# Side-chain preferences of a nanobody at a charged helical surface

A surface that mixes charged and hydrophobic side chains poses a chemical problem: a binder must cover the nonpolar patches while compensating for the water it strips from neighbouring charges. The target here, a phage-related protein from bacteria, presents such a site, largely along a helical stretch. All structures and outcomes below come from a structure prediction model rather than measurement, and real binding may differ.

Target sequence: MKRLPARFFRSANNVEPVKEWLKTLDREDCRIIGSDIKDVEFSFPIGLPLCRALSGYKDLWEIRSKITGGKIARVIFYISNGEMILLHGFIKKSQKTPKKEIDLAVKRQKEHQKYD

Starting nanobody sequence: EVQLVESGGGLVQPGGSLRLSCAASGVTFSDSRMGWFRQAPGKGREFVATHKIVAGYYRTNYADSVKGRFTISRDNAGNSVYLQMNSLRAEDTAVYYCLFVQFLGDDGLKYSAYWGQGTQVTVSS

The two are predicted to dock like this:
Amino acid sequence: MKRLPARFFRSANNVEPVKEWLKTLDREDCRIIGSDIKDVEFSFPIGLPLCRALSGYKDLWEIRSKITGGKIARVIFYISNGEMILLHGFIKKSQKTPKKEIDLAVKRQKEHQKYD
Amino acid sequence: EVQLVESGGGLVQPGGSLRLSCAASGVTFSDSRMGWFRQAPGKGREFVATHKIVAGYYRTNYADSVKGRFTISRDNAGNSVYLQMNSLRAEDTAVYYCLFVQFLGDDGLKYSAYWGQGTQVTVSS
Repeated sequence: MKRLPARFFRSANNVEPVKEWLKTLDREDCRIIGSDIKDVEFSFPIGLPLCRALSGYKDLWEIRSKITGGKIARVIFYISNGEMILLHGFIKKSQKTPKKEIDLAVKRQKEHQKYD
Repeated sequence: EVQLVESGGGLVQPGGSLRLSCAASGVTFSDSRMGWFRQAPGKGREFVATHKIVAGYYRTNYADSVKGRFTISRDNAGNSVYLQMNSLRAEDTAVYYCLFVQFLGDDGLKYSAYWGQGTQVTVSS
């Protein structure tokens, strides 16, 4: 079985932003998002509604989780050395991912690549 | 002890249909995923379809290559998953494996995963 293991991005300050973000969520939402991350580990490459490439951004992908309250949680990742590096998580109701969220993921991607 | 029993494979002509079944025992179906993967000769195992229930939410996902032709369903008790395969093509020839995943812990990042033994599907004239 081939699987794409997920890893939390870790900043220079030894913080894992996606891990800390998950801890702020209700149990139900956290379980939905965590299980969706594992679904991508088993099933990548996989398309909508679960996962998509971010258009215009090389090697960036987004996991999309329908969570409680009609909200959509998003986890942006990139693939490095056969692993999913989880860069940024956020919740928005809009279908389009705001540029500021993508920019933060890109910043973390570049940071990870420098020390990878 | 978790056991998965697959059935329904066989030989079929192009354009035909088959229905695969996977019955699971020794499992709790809340916060779980059941689905199908396949492996063609000389190729890696690839995702086909999945049905997931977590926190009372249902989701199905399909590989692009099977969308519109294959339908996954799960019985009301969640003990069995079915794959209805229509409009079969030669490229669907593979061993089809059932996968059951039990999600554990408060964050869904821990799991136990169980594979079936596989059932052969052959699409040939």

Residues are numbered sequentially along each chain, not by an antibody convention. Each variant is made from, and compared with, the running best, initially the starting design.

## CDR3 and CDR1 against the helical face

The first variant carries Leu109→Ile in CDR3, where the leucine lies against target Phe8, Gly34, Ile37 and Lys38. Per the model, this mutation probably lowers affinity for the target. Isoleucine retains Phe8 and Lys38 but loses Gly34 and Ile37, suggesting that branching close to the backbone fits this recess poorly. Leucine stays.

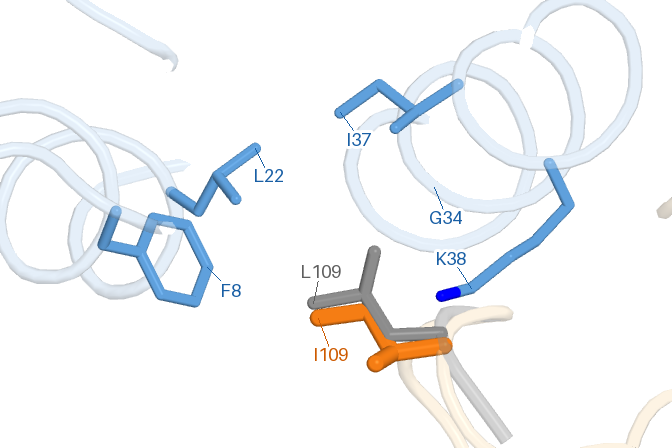
Leu109→Ile beside target Phe8, Gly34, Ile37 and Lys38, with the old side chain gray, the new one orange and target residues blue. In every panel, a dashed line is a polar contact in that particular model; some don't hold up in repeat predictions, and the text doesn't count them.

Arg33→Met replaces a CDR1 arginine that forms a salt bridge with target Asp39 and a hydrogen bond to Ser43. The mutation is predicted to leave the nanobody binding more tightly. Methionine still touches Asp39 but makes neither polar interaction, while binder Phe37 and Arg45 gain contact with target Met1. Burying the arginine may cost more than its bonds repay. This variant becomes the running best.

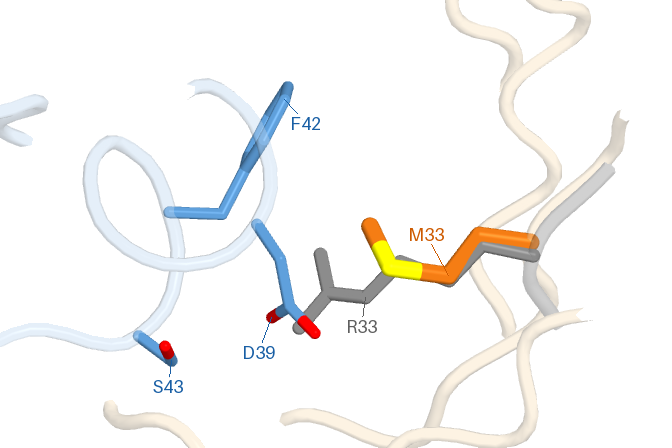
Arg33→Met beside target Asp39, Phe42 and Ser43.

Asp31→Leu, also in CDR1, removes a carboxylate paired with target Arg31. Once it is introduced, the modelled interaction weakens. Leucine rests against the arginine without balancing its charge, which may explain the loss, although binder Asp106 takes up a salt bridge to that residue. The aspartate is retained.

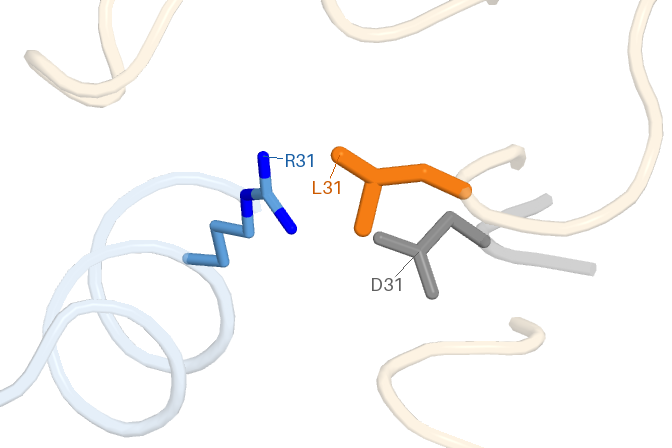
Binder Asp31→Leu beside target Arg31.

## The flanks of the site in CDR2 and CDR3

The next variant combines Tyr57→Ile with Leu109→Arg. The CDR2 tyrosine touches target Ile32 and Thr68, while the leucine now meets Phe8, Gly34 and Lys38. According to the model, the pair probably lowers affinity, and it is set aside. Ile57 only grazes Ile32; Arg109 keeps Phe8 and makes a backbone hydrogen bond to Lys38, but loses the leucine's other packing. Either change could be responsible on this evidence.

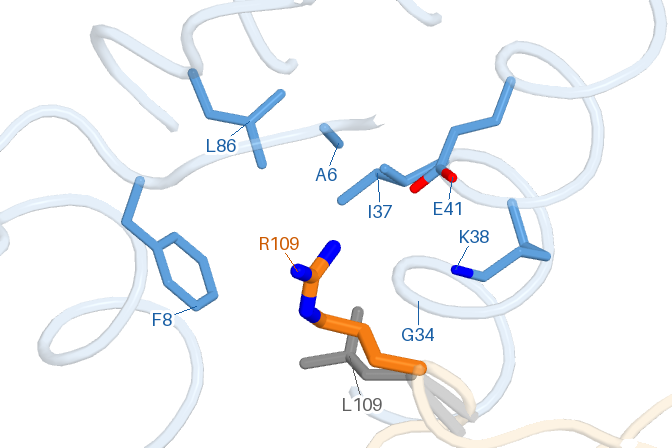
Leu109→Arg among target Phe8, Gly34, Ile37, Lys38 and Glu41.

Tyr57→Ile is then made alone, again removing the ring that spans target Ile32 and Thr68. It is expected to leave the nanobody binding about as tightly, and is not adopted. Isoleucine again makes scant contact, so the ring appears dispensable. The preceding loss therefore points to Arg109, whose charge probably suits the nonpolar recess badly.

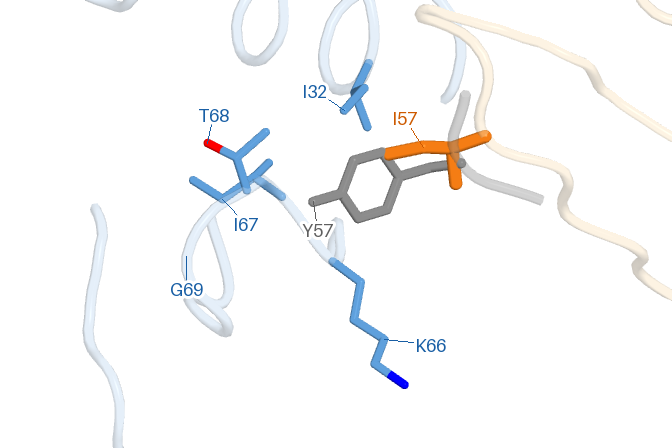
Tyr57→Ile near target Ile32, Lys66 and Thr68.

## The region around target Lys38, Asp39 and Phe42

Phe103→Thr and Tyr111→Asn together exchange CDR3 aromatics for small polar residues. Phe103 lies against target Ser35 and Lys38, while Tyr111 covers Lys38 and Phe42 and hydrogen-bonds to Arg3. With both introduced, the predicted interaction weakens. Thr103 hydrogen-bonds to Lys38 and Asn111 touches it, but the rings' other contacts disappear. Lost nonpolar coverage is a plausible cause, though it cannot be assigned to either position. Neither mutation is kept.

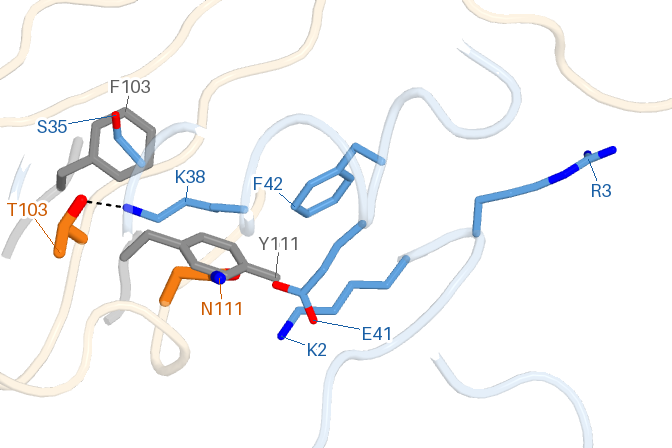
Phe103→Thr and Tyr111→Asn near target Arg3, Ser35, Lys38 and Phe42.

Met33→Leu alters the CDR1 side chain resting on target Asp39. Per the model, it probably makes little difference to affinity. Leucine preserves that contact, suggesting that the position accepts a medium-sized nonpolar residue of either shape. Methionine remains in the running best.

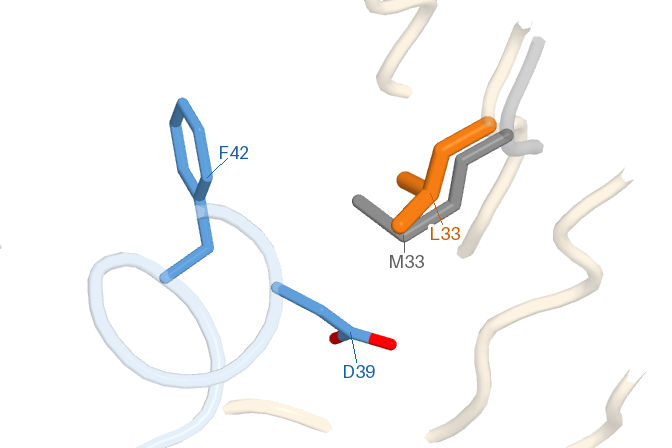
Met33→Leu beside target Asp39 and Phe42.

## The middle of CDR3

Gly108→Tyr adds a large side chain where the binder only brushes target Arg31, Gly34, Ser35 and Lys38. In the prediction, this probably leaves the nanobody binding more tightly. Tyrosine settles against Arg31 and Gly34, plausibly because a glycine in a helix leaves room for a ring to approach. Elsewhere, binder Thr50 and Lys52 form polar contacts with target Asp39, while binder Asp31 loses its salt bridge. Tyr108 is carried forward with Met33.

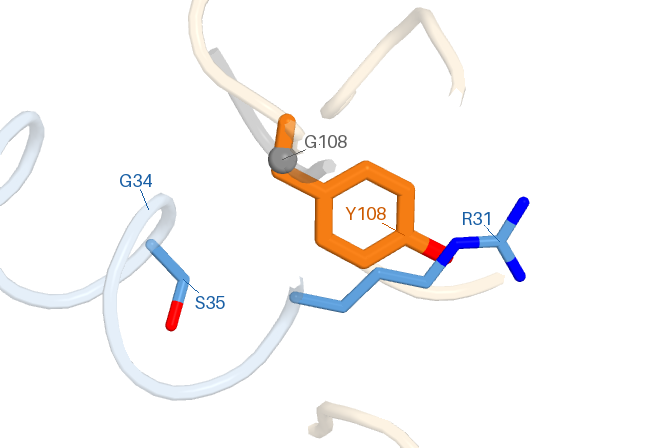
Gly108→Tyr beside target Arg31, Gly34 and Ser35.

Lys110→Asp reverses the charge of a residue with no persistent target contact. After this change, the computed interaction is essentially unaltered. Aspartate does not engage the target either, which probably explains the indifference, and lysine stays.

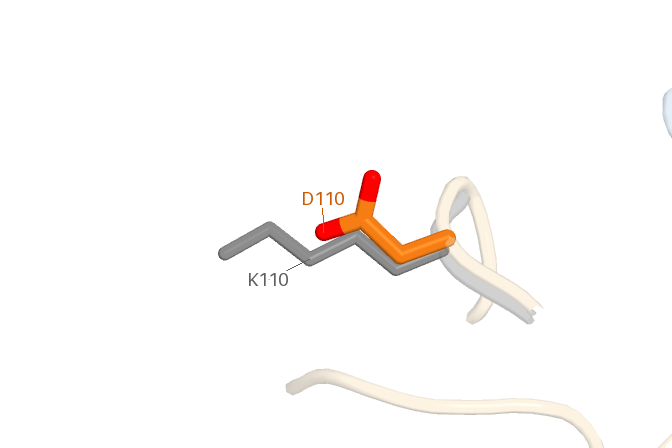
Lys110→Asp, with no target residue close enough to be drawn.

Asp106→Val and Tyr111→Val are made together. Asp106 hydrogen-bonds through its backbone to target Arg31, and Tyr111 contacts Arg3, Lys38 and Phe42. The model indicates that the pair probably boosts affinity. Val106 merely skims target Cys30 and Arg31, and Val111 retains only Lys38, so the contacts do not explain the gain. Neither mutation can be credited alone, and both enter the running best.

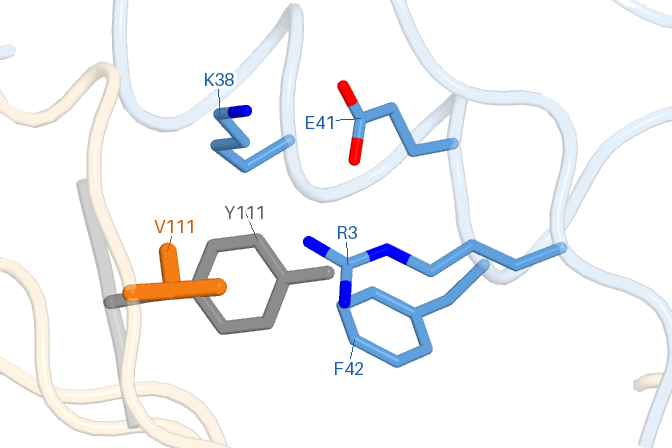
Tyr111→Val near target Arg3, Lys38, Glu41 and Phe42.

## CDR2 at the acidic patch

Lys52→Arg changes a CDR2 residue that lies along target Ser35 and forms salt bridges with Asp36 and Asp39. The mutation is predicted to leave the nanobody binding less tightly. Arginine keeps these bridges and adds a hydrogen bond to Ser35, but binder Tyr57 loses target Thr68, and binder Lys67 loses its bond to the backbone of target Leu48. The bulkier cation may displace the surrounding interface. Lysine is retained.

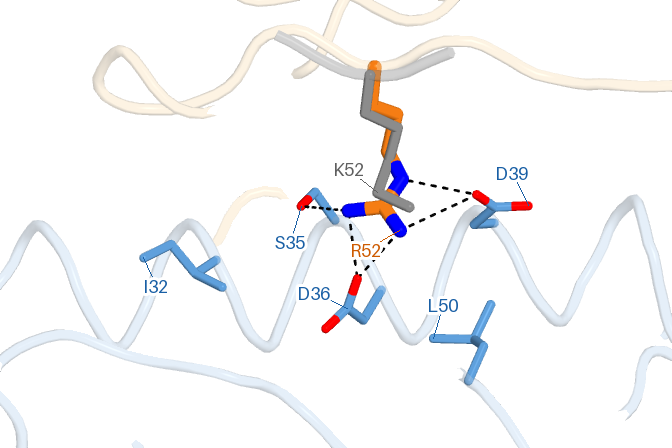
Lys52→Arg beside target Ser35, Asp36 and Asp39.

Lys52→Pro with Tyr108→Ser replaces both that bridging lysine and the ring over target Arg31 and Gly34. Once they are introduced, the modelled interaction weakens greatly, and the variant is discarded. Proline scarcely reaches the target, and serine has no stable contact. A salt bridge from binder Arg59 to target Asp36 appears but seemingly cannot compensate. Lost charge pairing, lost ring packing and proline's backbone constraint may all contribute.

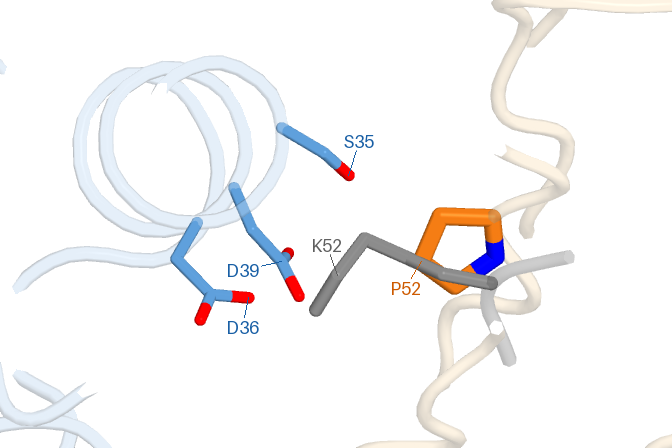
Lys52→Pro beside target Ser35, Asp36 and Asp39.

## CDR3 and the recess beside target Phe8

Leu104→Gly is combined with Leu109→Phe. Leu104 has no lasting target contact, whereas Leu109 sits among target Phe8, Gly34, Ile37 and Lys38. Per the model, the pair probably lowers affinity sharply. Phenylalanine reaches target Leu86 but gives up Gly34 and Ile37. The ring may fit poorly, and glycine may loosen the loop, but these effects cannot be separated. Both leucines stay.

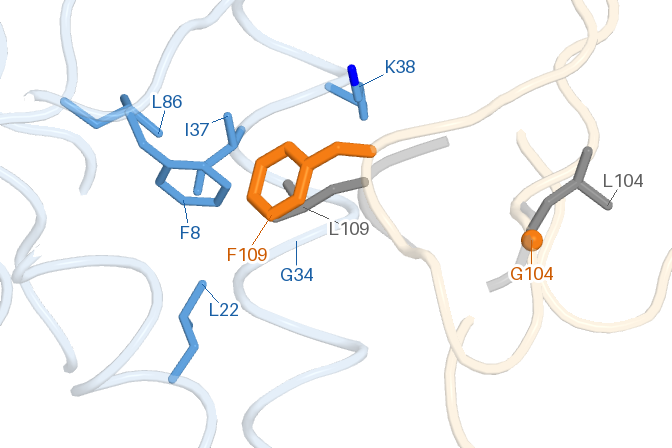
Leu109→Phe and Leu104→Gly, with target Phe8, Gly34, Ile37, Lys38 and Leu86.

Val106→Ala shortens a side chain that lightly touches target Cys30 and Arg31. It is expected to leave the nanobody binding about as tightly. Alanine is similarly peripheral, suggesting that valine's extra bulk contributes little. The running best keeps valine.

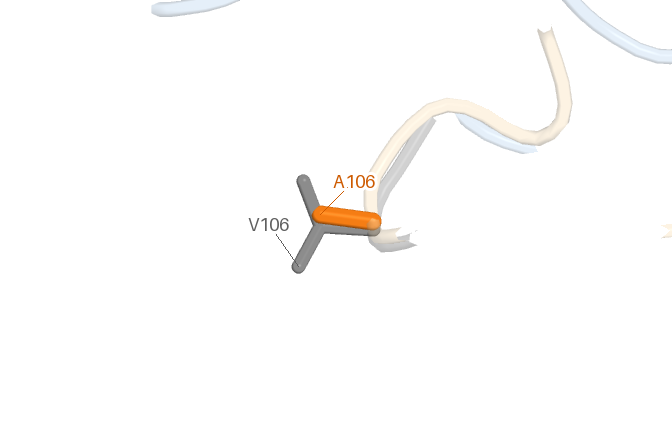
Val106→Ala, with no target residue near enough to be shown.

Leu109→Val and Val111→Ile shrink the residue in the Phe8 recess and enlarge one that touches target Lys38. With both in place, the predicted interaction weakens. Ile111 gains target Phe42, but Val109 retains only Phe8 and a backbone hydrogen bond to Lys38. The earlier isoleucine result suggests position 109 as the cause, although this pair does not isolate it. Neither mutation is adopted.

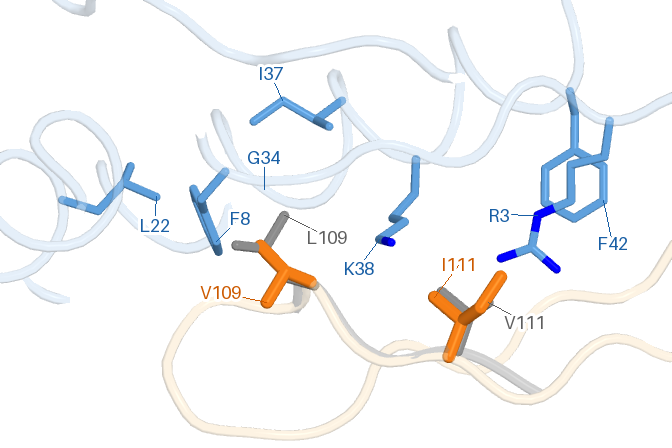
Leu109→Val and Val111→Ile near target Phe8, Gly34, Ile37, Lys38 and Phe42.

## The interface as a whole

The best design overall carries Arg33→Met, Asp106→Val, Gly108→Tyr and Tyr111→Val. It is predicted to bind far better than the starting nanobody, and its interface is modelled with confidence.

Final sequence: EVQLVESGGGLVQPGGSLRLSCAASGVTFSDSMMGWFRQAPGKGREFVATHKIVAGYYRTNYADSVKGRFTISRDNAGNSVYLQMNSLRAEDTAVYYCLFVQFLGVDYLKVSAYWGQGTQVTVSS

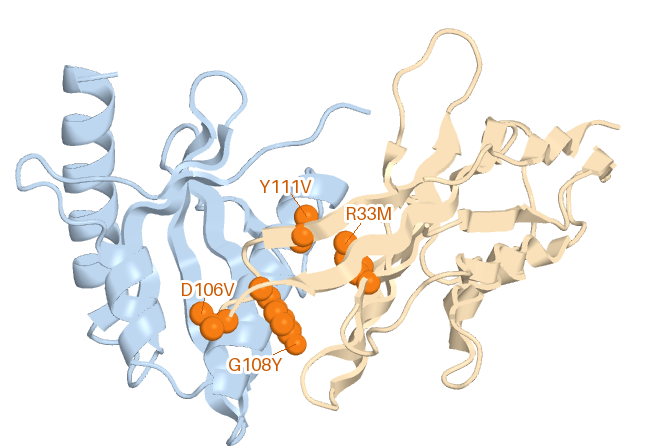
The final complex, with the target pale blue, the binder pale orange and side chains that differ from the start as orange spheres.

The predictions favor a binder that pairs Lys52 with target Asp36 and Asp39, seats Leu109 beside target Phe8, and lays Tyr108 over target Arg31 and Gly34. At binder position 33, methionine or leucine is preferred to arginine, whereas at position 31 aspartate is preferred to leucine. Binder Phe37, Leu99, Val101, Ala113 and Trp115 surround target Phe42, although their individual contributions are untested. Valines at binder positions 106 and 111 are favored as a pair, and positions 57, 106 and 110 tolerate the single substitutions tried.

The predictions argue against arginine at binder position 52, and against making positions 103 and 111 small and polar together. Above all, they favor keeping Leu109, since every variant that replaces it, even with its isomer isoleucine, is expected to bind less well.